User: What is the target, and where does the binder sit?

Advisor: It is a response regulator from an unclassified Variovorax, possibly just one domain. The binder, a nanobody, sits against helices and neighbouring loops.

User: Here is the target: MNRATFVVEDIQVIRDELMPSMVELANARLVGFADNEADAVDWFHDHANVWDDAVIDLFYPHGTGLGVLAALVGRSFDQRAIVLTNYCTESMRARCSALGADAIFDKSTQLDGFFAYLRRTVR

And the starting nanobody: QVQLQESGGGLVQPGGSLRLSCSASGSTSGIDVSGWYRQALGKQRELVANINNAGGTGYIDSVKGRFTISRDNAKNMVYLQMNSLKPEDTAVYFCNALNTRRYSEKDNGLYWGQGTQVTVSS

Here is the predicted structure of the unmutated complex.
Amino acid sequence: MNRATFVVEDIQVIRDELMPSMVELANARLVGFADNEADAVDWFHDHANVWDDAVIDLFYPHGTGLGVLAALVGRSFDQRAIVLTNYCTESMRARCSALGADAIFDKSTQLDGFFAYLRRTVR
Amino acid sequence: QVQLQESGGGLVQPGGSLRLSCSASGSTSGIDVSGWYRQALGKQRELVANINNAGGTGYIDSVKGRFTISRDNAKNMVYLQMNSLKPEDTAVYFCNALNTRRYSEKDNGLYWGQGTQVTVSS
């Protein structure tokens, strides 16, 4: 069963490469995207029961993925918050973990691990 | 900066209850998420429960239905009610708080308490 996947990523070129790869390599069913924190938070508030995976970059011109992660506290057991970002420092990993991120991947060095994780079925 | 102080730990028999408290002082207005973590002897620190400003709560599977996290914003307090305690719950419990909008070399917005011991033993 394809997992319903929402993407928070501000850079269109990255979305255009990443989102088809998620379909091809991880069998994701794309249900939408947001390019900023406010729109992502609004979407998750309005769509609490229609998504399985959230794929979240941390760095935007306006807002952060940390704010998106904070909004996802209290999600259902089967809903995963997955960070996919560049240049993730140890301090940033600690902050994501404190916010309950289910997994954290570096776009430049851990993309294969990200697709493998995303492919897994979670109940 | 935010300072966190835990209280309420102690020795309890299996099946017993404890309520942990976390008091926050300092620049608390920007805290977005608070949580409880635990570290058993020889183990890594693990998340137990967290709570956001909208009242959303998360728990690890082993404590669901037994532990409840709650928040009193007027008192700057976060609580962990622990019921039906088991020996495997024995650990040092730490509270934390995160301000997602605070990030600098001097203040990364993630704050920890010093910990309180919980021991469940017959």
């Amino acid at each position: 069963m394809n997992r319903a996947t929402f993407v928070v990523e501000d850079i269109q070129v990255i979305r255009d490469e990443l989102m088809p790869s998620m379909v091809e390599l991880a069998n994701a069913r794309l249900v939408g995207f947001a390019d900023n924190e406010a729109d992502a938070v609004d979407w998750f508030h309005d769509h609490a029961n229609v998504w399985d995976d959230a794929v979240i970059d941390l760095f935007y011109p306006h807002g952060t993925g940390l704010g998106v992660l904070a909004a996802l506290v209290g999600r259902s057991f089967d809903q995963r918050a997955i960070v996919l970002t560049n240049y993730c420092t140890e301090s940033m990993r600690a902050r994501c973990s404190a916010l309950g991120a289910d997994a954290i991947f570096d776009k430049s060095t851990q993309l294969d691990g990200f697709f493998a994780y995303l492919r897994r079925t979670v109940r | 900066q935010v300072q966190l102080q835990e209280s309420g730990g102690g020795l309890v028999q299996p099946g017993g209850s404890l309520r942990l408290s976390c008091s926050a002082s300092g620049s608390t207005s920007g805290i977005d998420v608070s949580g409880w973590y635990r570290q058993a002897l020889g183990k890594q620190r693990e998340l137990v429960a967290n709570i956001n400003n909208a009242g959303g709560t998360g728990y690890i599977d082993s404590v669901k239905g037994r532990f409840t996290i709650s928040r009193d914003n007027a008192k700057n307090m976060v609580y962990l009610q622990m019921n039906s305690l088991k020996p495997e719950d024995t650990a040092v419990y730490f509270c934390n708080a995160l301000n997602t909008r605070r990030y600098s070399e001097k203040d990364n917005g993630l704050y920890w308490g010093q910990g309180t011991q919980v021991t469940v033993s017959s």

How should I read the trials?

Advisor: Structures and binding effects are computed, so experiments might show something different. Each trial compares a nanobody mutation with the baseline, the best design so far. Numbering is sequential along each chain, not by an antibody scheme.

User: If we mutate glycine 58 to arginine in CDR2, do we lose affinity?

Advisor: No, we gain predicted affinity. Glycine only grazes target Val73 and Gly74, whereas arginine lies against Val73 and Arg75. That contact apparently outweighs the nearby positive charges of target Arg75 and Arg123. Arg58 joins the baseline.

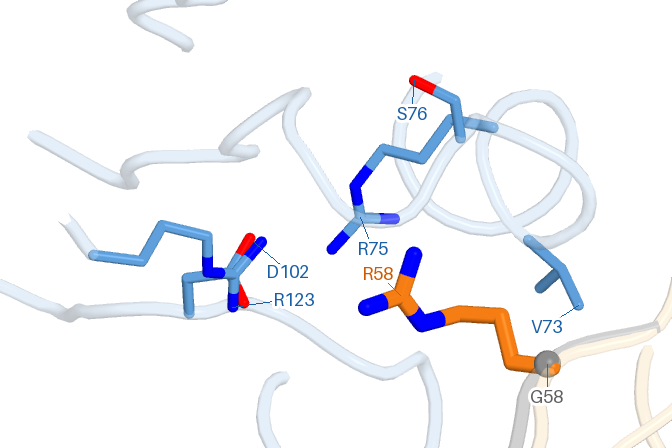
Glycine 58 to arginine near Val73, Arg75 and Arg123, with the old side chain gray, the new orange and target residues blue. Here and below, any dashes link polar atoms that lie close in one sampled model; the discussion ignores those that don't recur across predictions.

User: Would the asparagine 96 to arginine variant, in CDR3, bind the target better or worse than the baseline?

Advisor: Worse, as modelled. Asparagine skims target Ala98; arginine presses against it and hydrogen-bonds to its backbone. However, binder Leu110 loses target Ala94, so the longer side chain may disturb its neighbours.

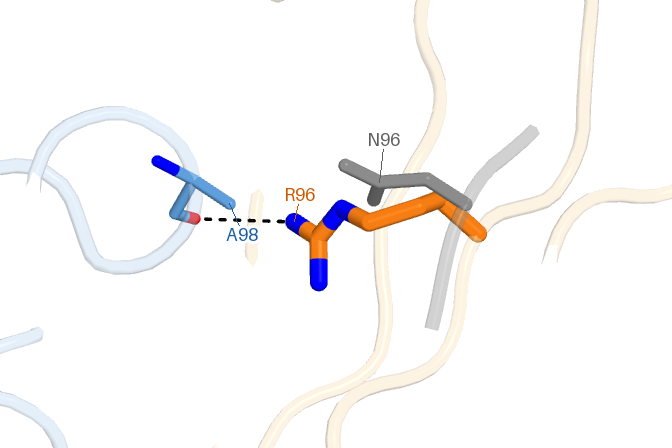
Asparagine 96 to arginine, beside target Ala98.

User: Does asparagine 108 to aspartate, also in CDR3, weaken the binder?

Advisor: No, predicted binding is about unchanged. Aspartate keeps the backbone hydrogen bond to target Arg95 and adds a bond to Ser91, while binder Arg58 gains a salt bridge with target Asp102. These bring no clear benefit, so Asn108 stays.

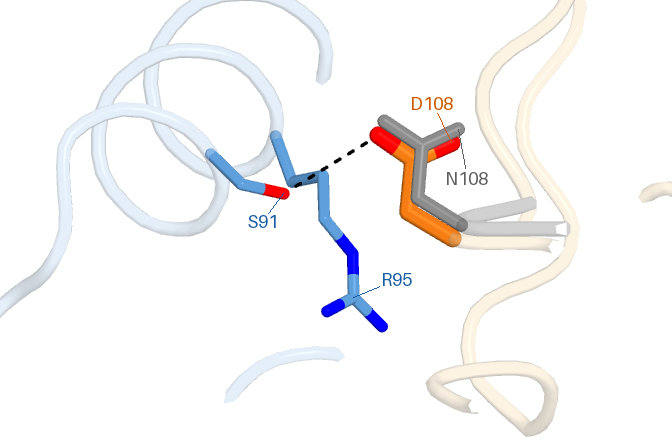
Asparagine 108 to aspartate, with target Ser91 and Arg95.

User: Does aspartate 32 to glycine, in CDR1, cost affinity?

Advisor: Yes, predicted affinity falls sharply. Either residue only brushes target Ala70, though binder Thr100 loses contact with target Leu99. Flexible glycine might loosen the loops, but the contacts hardly explain so large a drop.

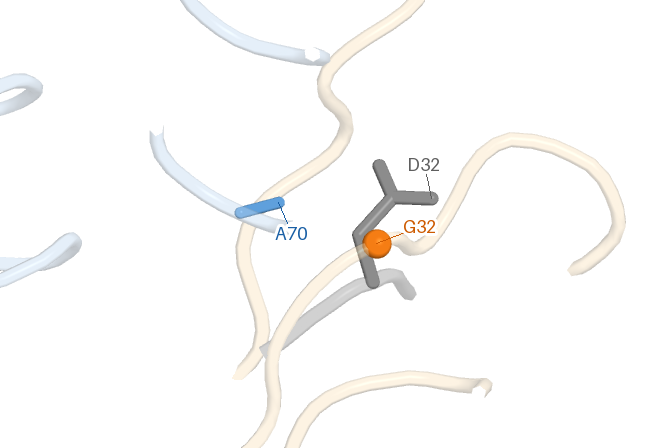
Aspartate 32 to glycine, near target Ala70.

User: Is arginine 58 to asparagine better or worse than the baseline?

Advisor: Worse, by prediction. Asparagine removes the like-charge pairing but gives up close contact with target Val73 and Arg75, merely grazing Val73 and Gly74. It is probably too short.

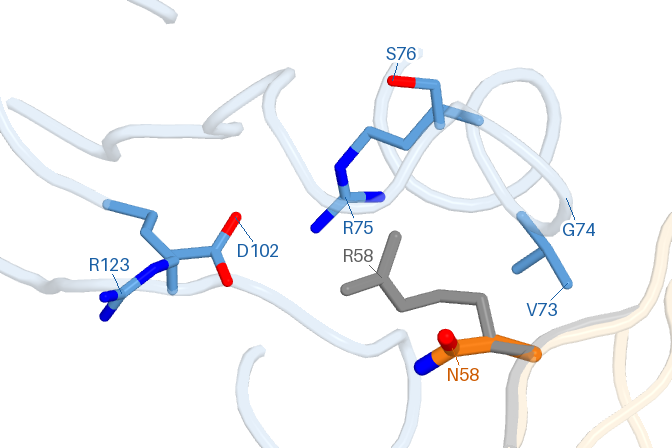
Arginine 58 to asparagine, with target Val73, Gly74 and Arg75.

User: Does arginine 58 to tryptophan make a weaker binder?

Advisor: Yes, it is predicted to be weaker. The ring just skims target Val73 and misses Arg75, although binder Asn50 and Asn52 gain contacts with Val73. Flexible reach seems to matter more than bulk, and Arg58 stays.

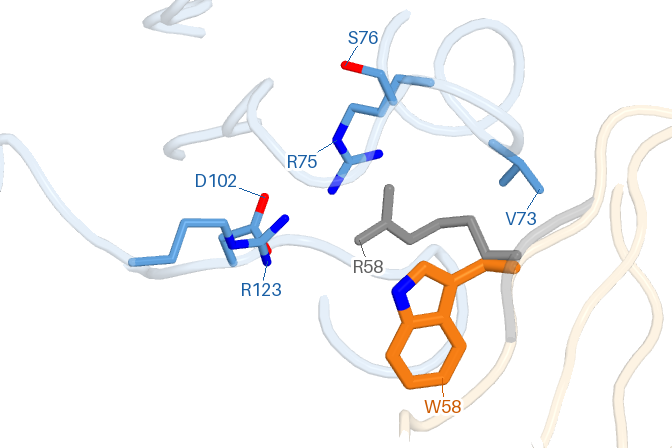
Arginine 58 to tryptophan, near target Val73 and Arg75.

User: If we mutate threonine 100 to tyrosine in CDR3, do we lose affinity?

Advisor: No, predicted affinity holds about level. Tyrosine keeps target Leu66 and Leu99, adding Gly67, Ala70 and a backbone hydrogen bond to Arg95. Binder Arg58 gains a salt bridge to target Asp102, but binder Arg101 loses its bridge to Glu37. The changes may cancel; Thr100 stays.

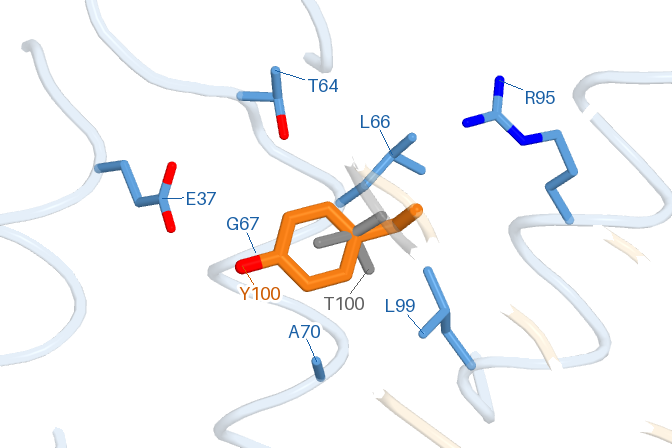
Threonine 100 to tyrosine, among target Leu66, Gly67, Ala70 and Leu99.

User: Would valine 33 to tyrosine, in CDR1, bind better or worse?

Advisor: Far worse, according to the predictions. Valine nestles against target Ala70, Val73 and Leu99. Tyrosine trades Ala70 for Ala98 and hydrogen-bonds to that residue's backbone, while binder Asn50 loses its own bond there. The ring is probably too large for this hydrophobic spot.

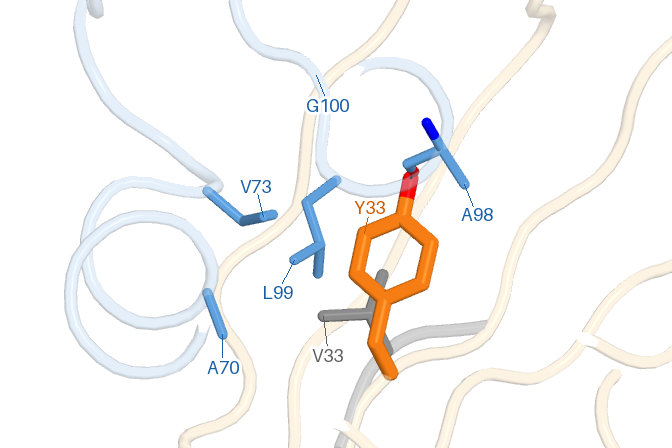
Valine 33 to tyrosine, with target Ala70, Val73, Ala98 and Leu99.

User: Does leucine 98 to valine, in CDR3, weaken binding?

Advisor: No, it strengthens predicted binding. Leucine rests against target Arg95 and Leu99, valine against Ala98 and Leu99. The shorter side chain may fit this nonpolar stretch of helix more neatly. Val98 joins Arg58 in the baseline.

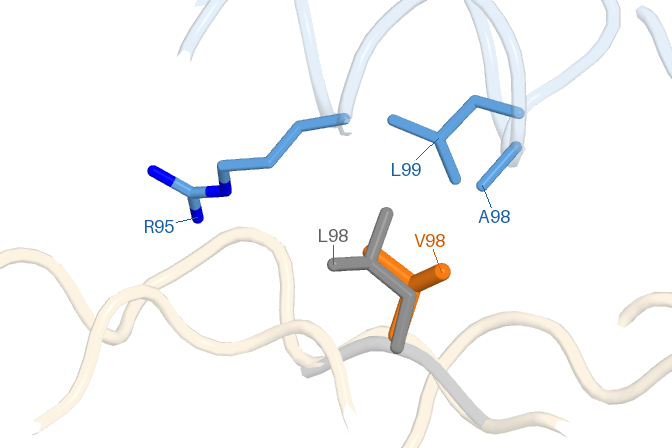
Leucine 98 to valine, with target Arg95, Ala98 and Leu99.

User: Do we lose affinity with leucine 110 to tyrosine, in CDR3?

Advisor: Yes, the predicted loss is large. Tyrosine keeps leucine's contacts with target Ala94 and Arg95, reaches Ala98 and hydrogen-bonds to the Ala94 backbone. But binder Val98 loses target Ala98, and binder Arg58 and Asn108 lose hydrogen bonds, suggesting the ring shifts the wider interface.

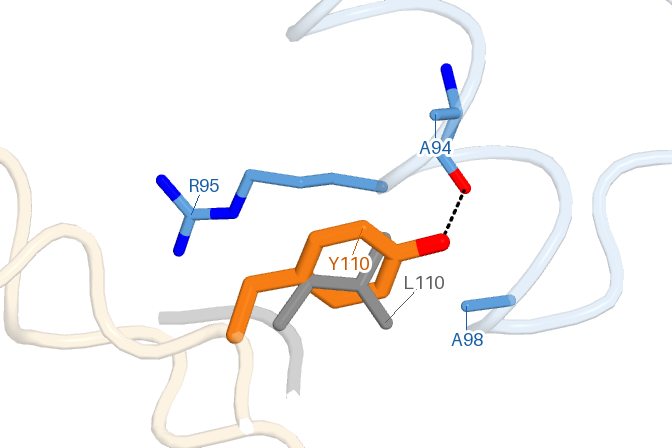
Leucine 110 to tyrosine, with target Ala94, Arg95 and Ala98.

User: Is asparagine 50 to leucine, in CDR2, better or worse?

Advisor: Better, as computed. Both residues lightly touch target Val73, Ala98, Leu99 and Gly100, so the contacts don't explain it. Plausibly, leucine is cheaper to bury than a polar amide beside this oily surface. Leu50 enters the baseline.

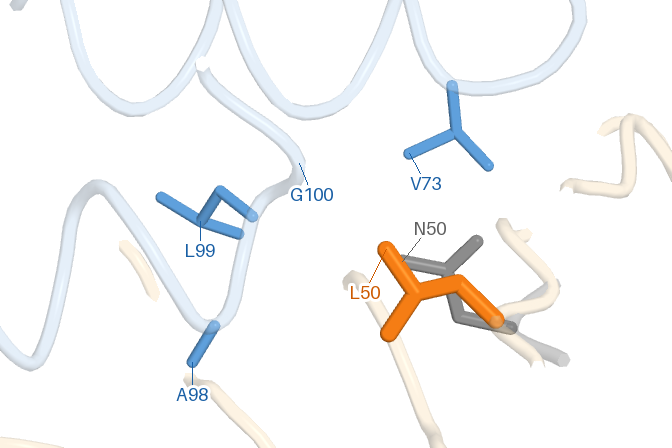
Asparagine 50 to leucine, near target Val73, Ala98, Leu99 and Gly100.

User: Does valine 33 to isoleucine give a weaker binder?

Advisor: Yes, much weaker in the predictions. Isoleucine meets the same target Ala70, Val73 and Leu99. Binder Leu50 and Arg58 gain contacts, while Asn108 loses its hydrogen bond to target Ser91. That scarcely explains the drop, but together with tyrosine it suggests no room beyond valine.

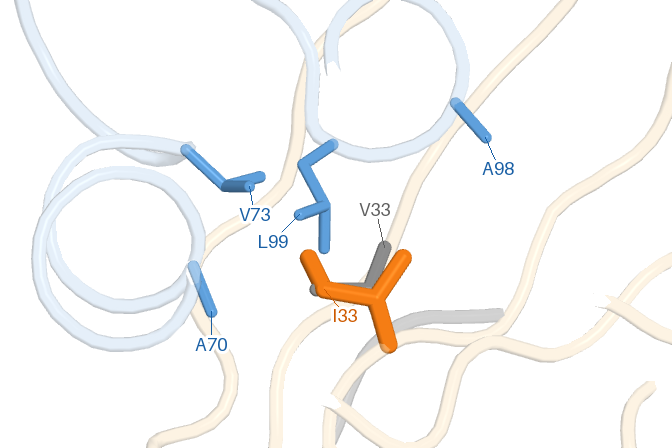
Valine 33 to isoleucine, with target Ala70, Val73 and Leu99.

User: If we mutate threonine 57 to glutamine in CDR2, does affinity fall?

Advisor: No, expected affinity is roughly kept. Both only graze target Val73 and Gly74, so this position seems peripheral. Binder Arg58 and Asn99 gain polar contacts to little effect, and Thr57 stays.

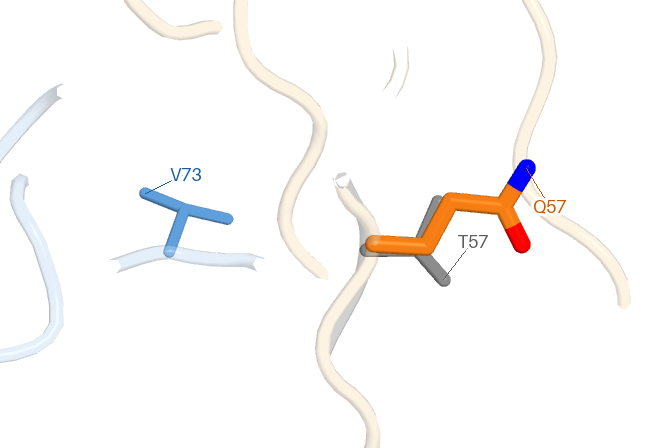
Threonine 57 to glutamine, near target Val73.

User: Would arginine 101 to aspartate, in CDR3, bind better or worse?

Advisor: Neither; it is predicted to be about the same. The salt bridge with target Glu37 gives way to a backbone hydrogen bond to Arg95. Nearby binder residues gain bonds to target Tyr60 and Thr64 but lose Ser91 and some Arg95 contacts, perhaps balancing out. Arg101 stays.

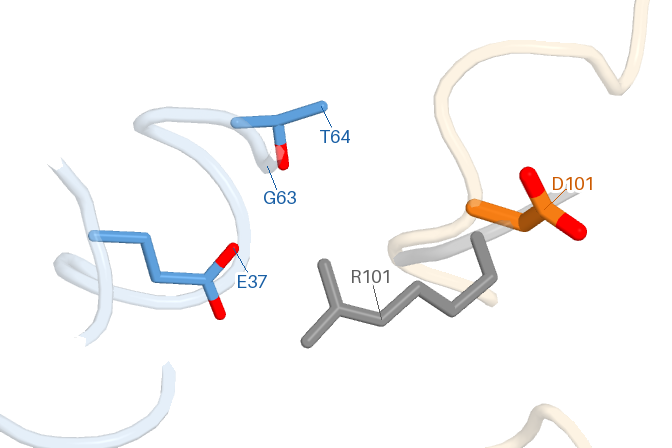
Arginine 101 to aspartate, with target Glu37, Gly63 and Thr64.

User: Does leucine 50 to phenylalanine weaken the binder?

Advisor: Yes, predicted binding is far weaker. Where leucine touches lightly, the ring presses into target Ala98, Leu99 and Gly100. That closer contact may amount to crowding, so Leu50 stays.

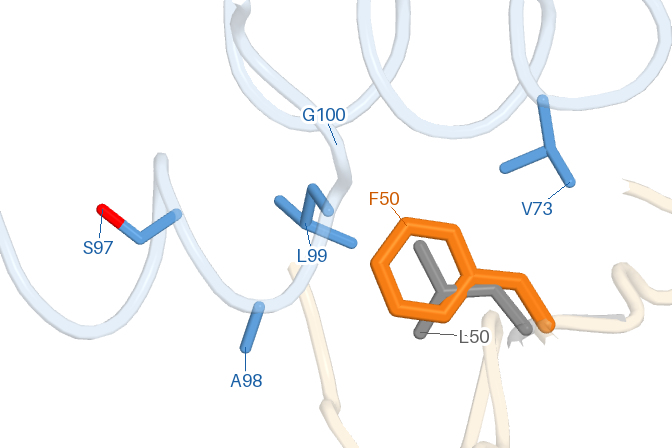
Leucine 50 to phenylalanine, with target Ala98, Leu99 and Gly100.

User: Which design is best overall?

Advisor: The one carrying Leu50, Arg58 and Val98, predicted to bind far better than the start, with a confidently modelled interface: QVQLQESGGGLVQPGGSLRLSCSASGSTSGIDVSGWYRQALGKQRELVALINNAGGTRYIDSVKGRFTISRDNAKNMVYLQMNSLKPEDTAVYFCNAVNTRRYSEKDNGLYWGQGTQVTVSS

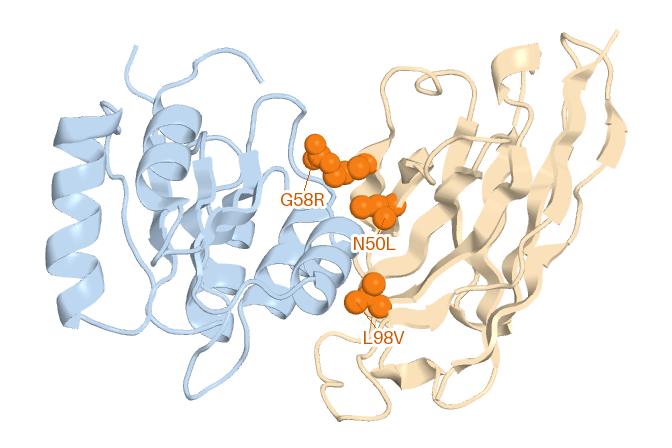
The final complex, with the target pale blue, the binder pale orange and side chains that differ from the start as orange spheres.

User: What does this target want from a binder?

Advisor: The predictions favor modest hydrophobic side chains over target Ala70, Val73, Ala94, Ala98 and Leu99: valine at binder positions 33 and 98, and leucine at 50 and 110. At 58 they favor long, flexible arginine reaching target Val73 and Arg75.

Around these, binder Asn52 hydrogen-bonds to the target Ala70 backbone, Arg102 and Asn108 make backbone bonds with target Arg95, and Thr100 covers target Leu66 and Leu99. Positions 57, 100, 101 and 108 tolerate the substitutions tried, and the Glu37 salt bridge seems replaceable.

The predictions disfavor aromatic rings at 33, 50, 58 and 110, even isoleucine at 33, glycine at 32 and arginine at 96. Fit appears to matter more than added contacts.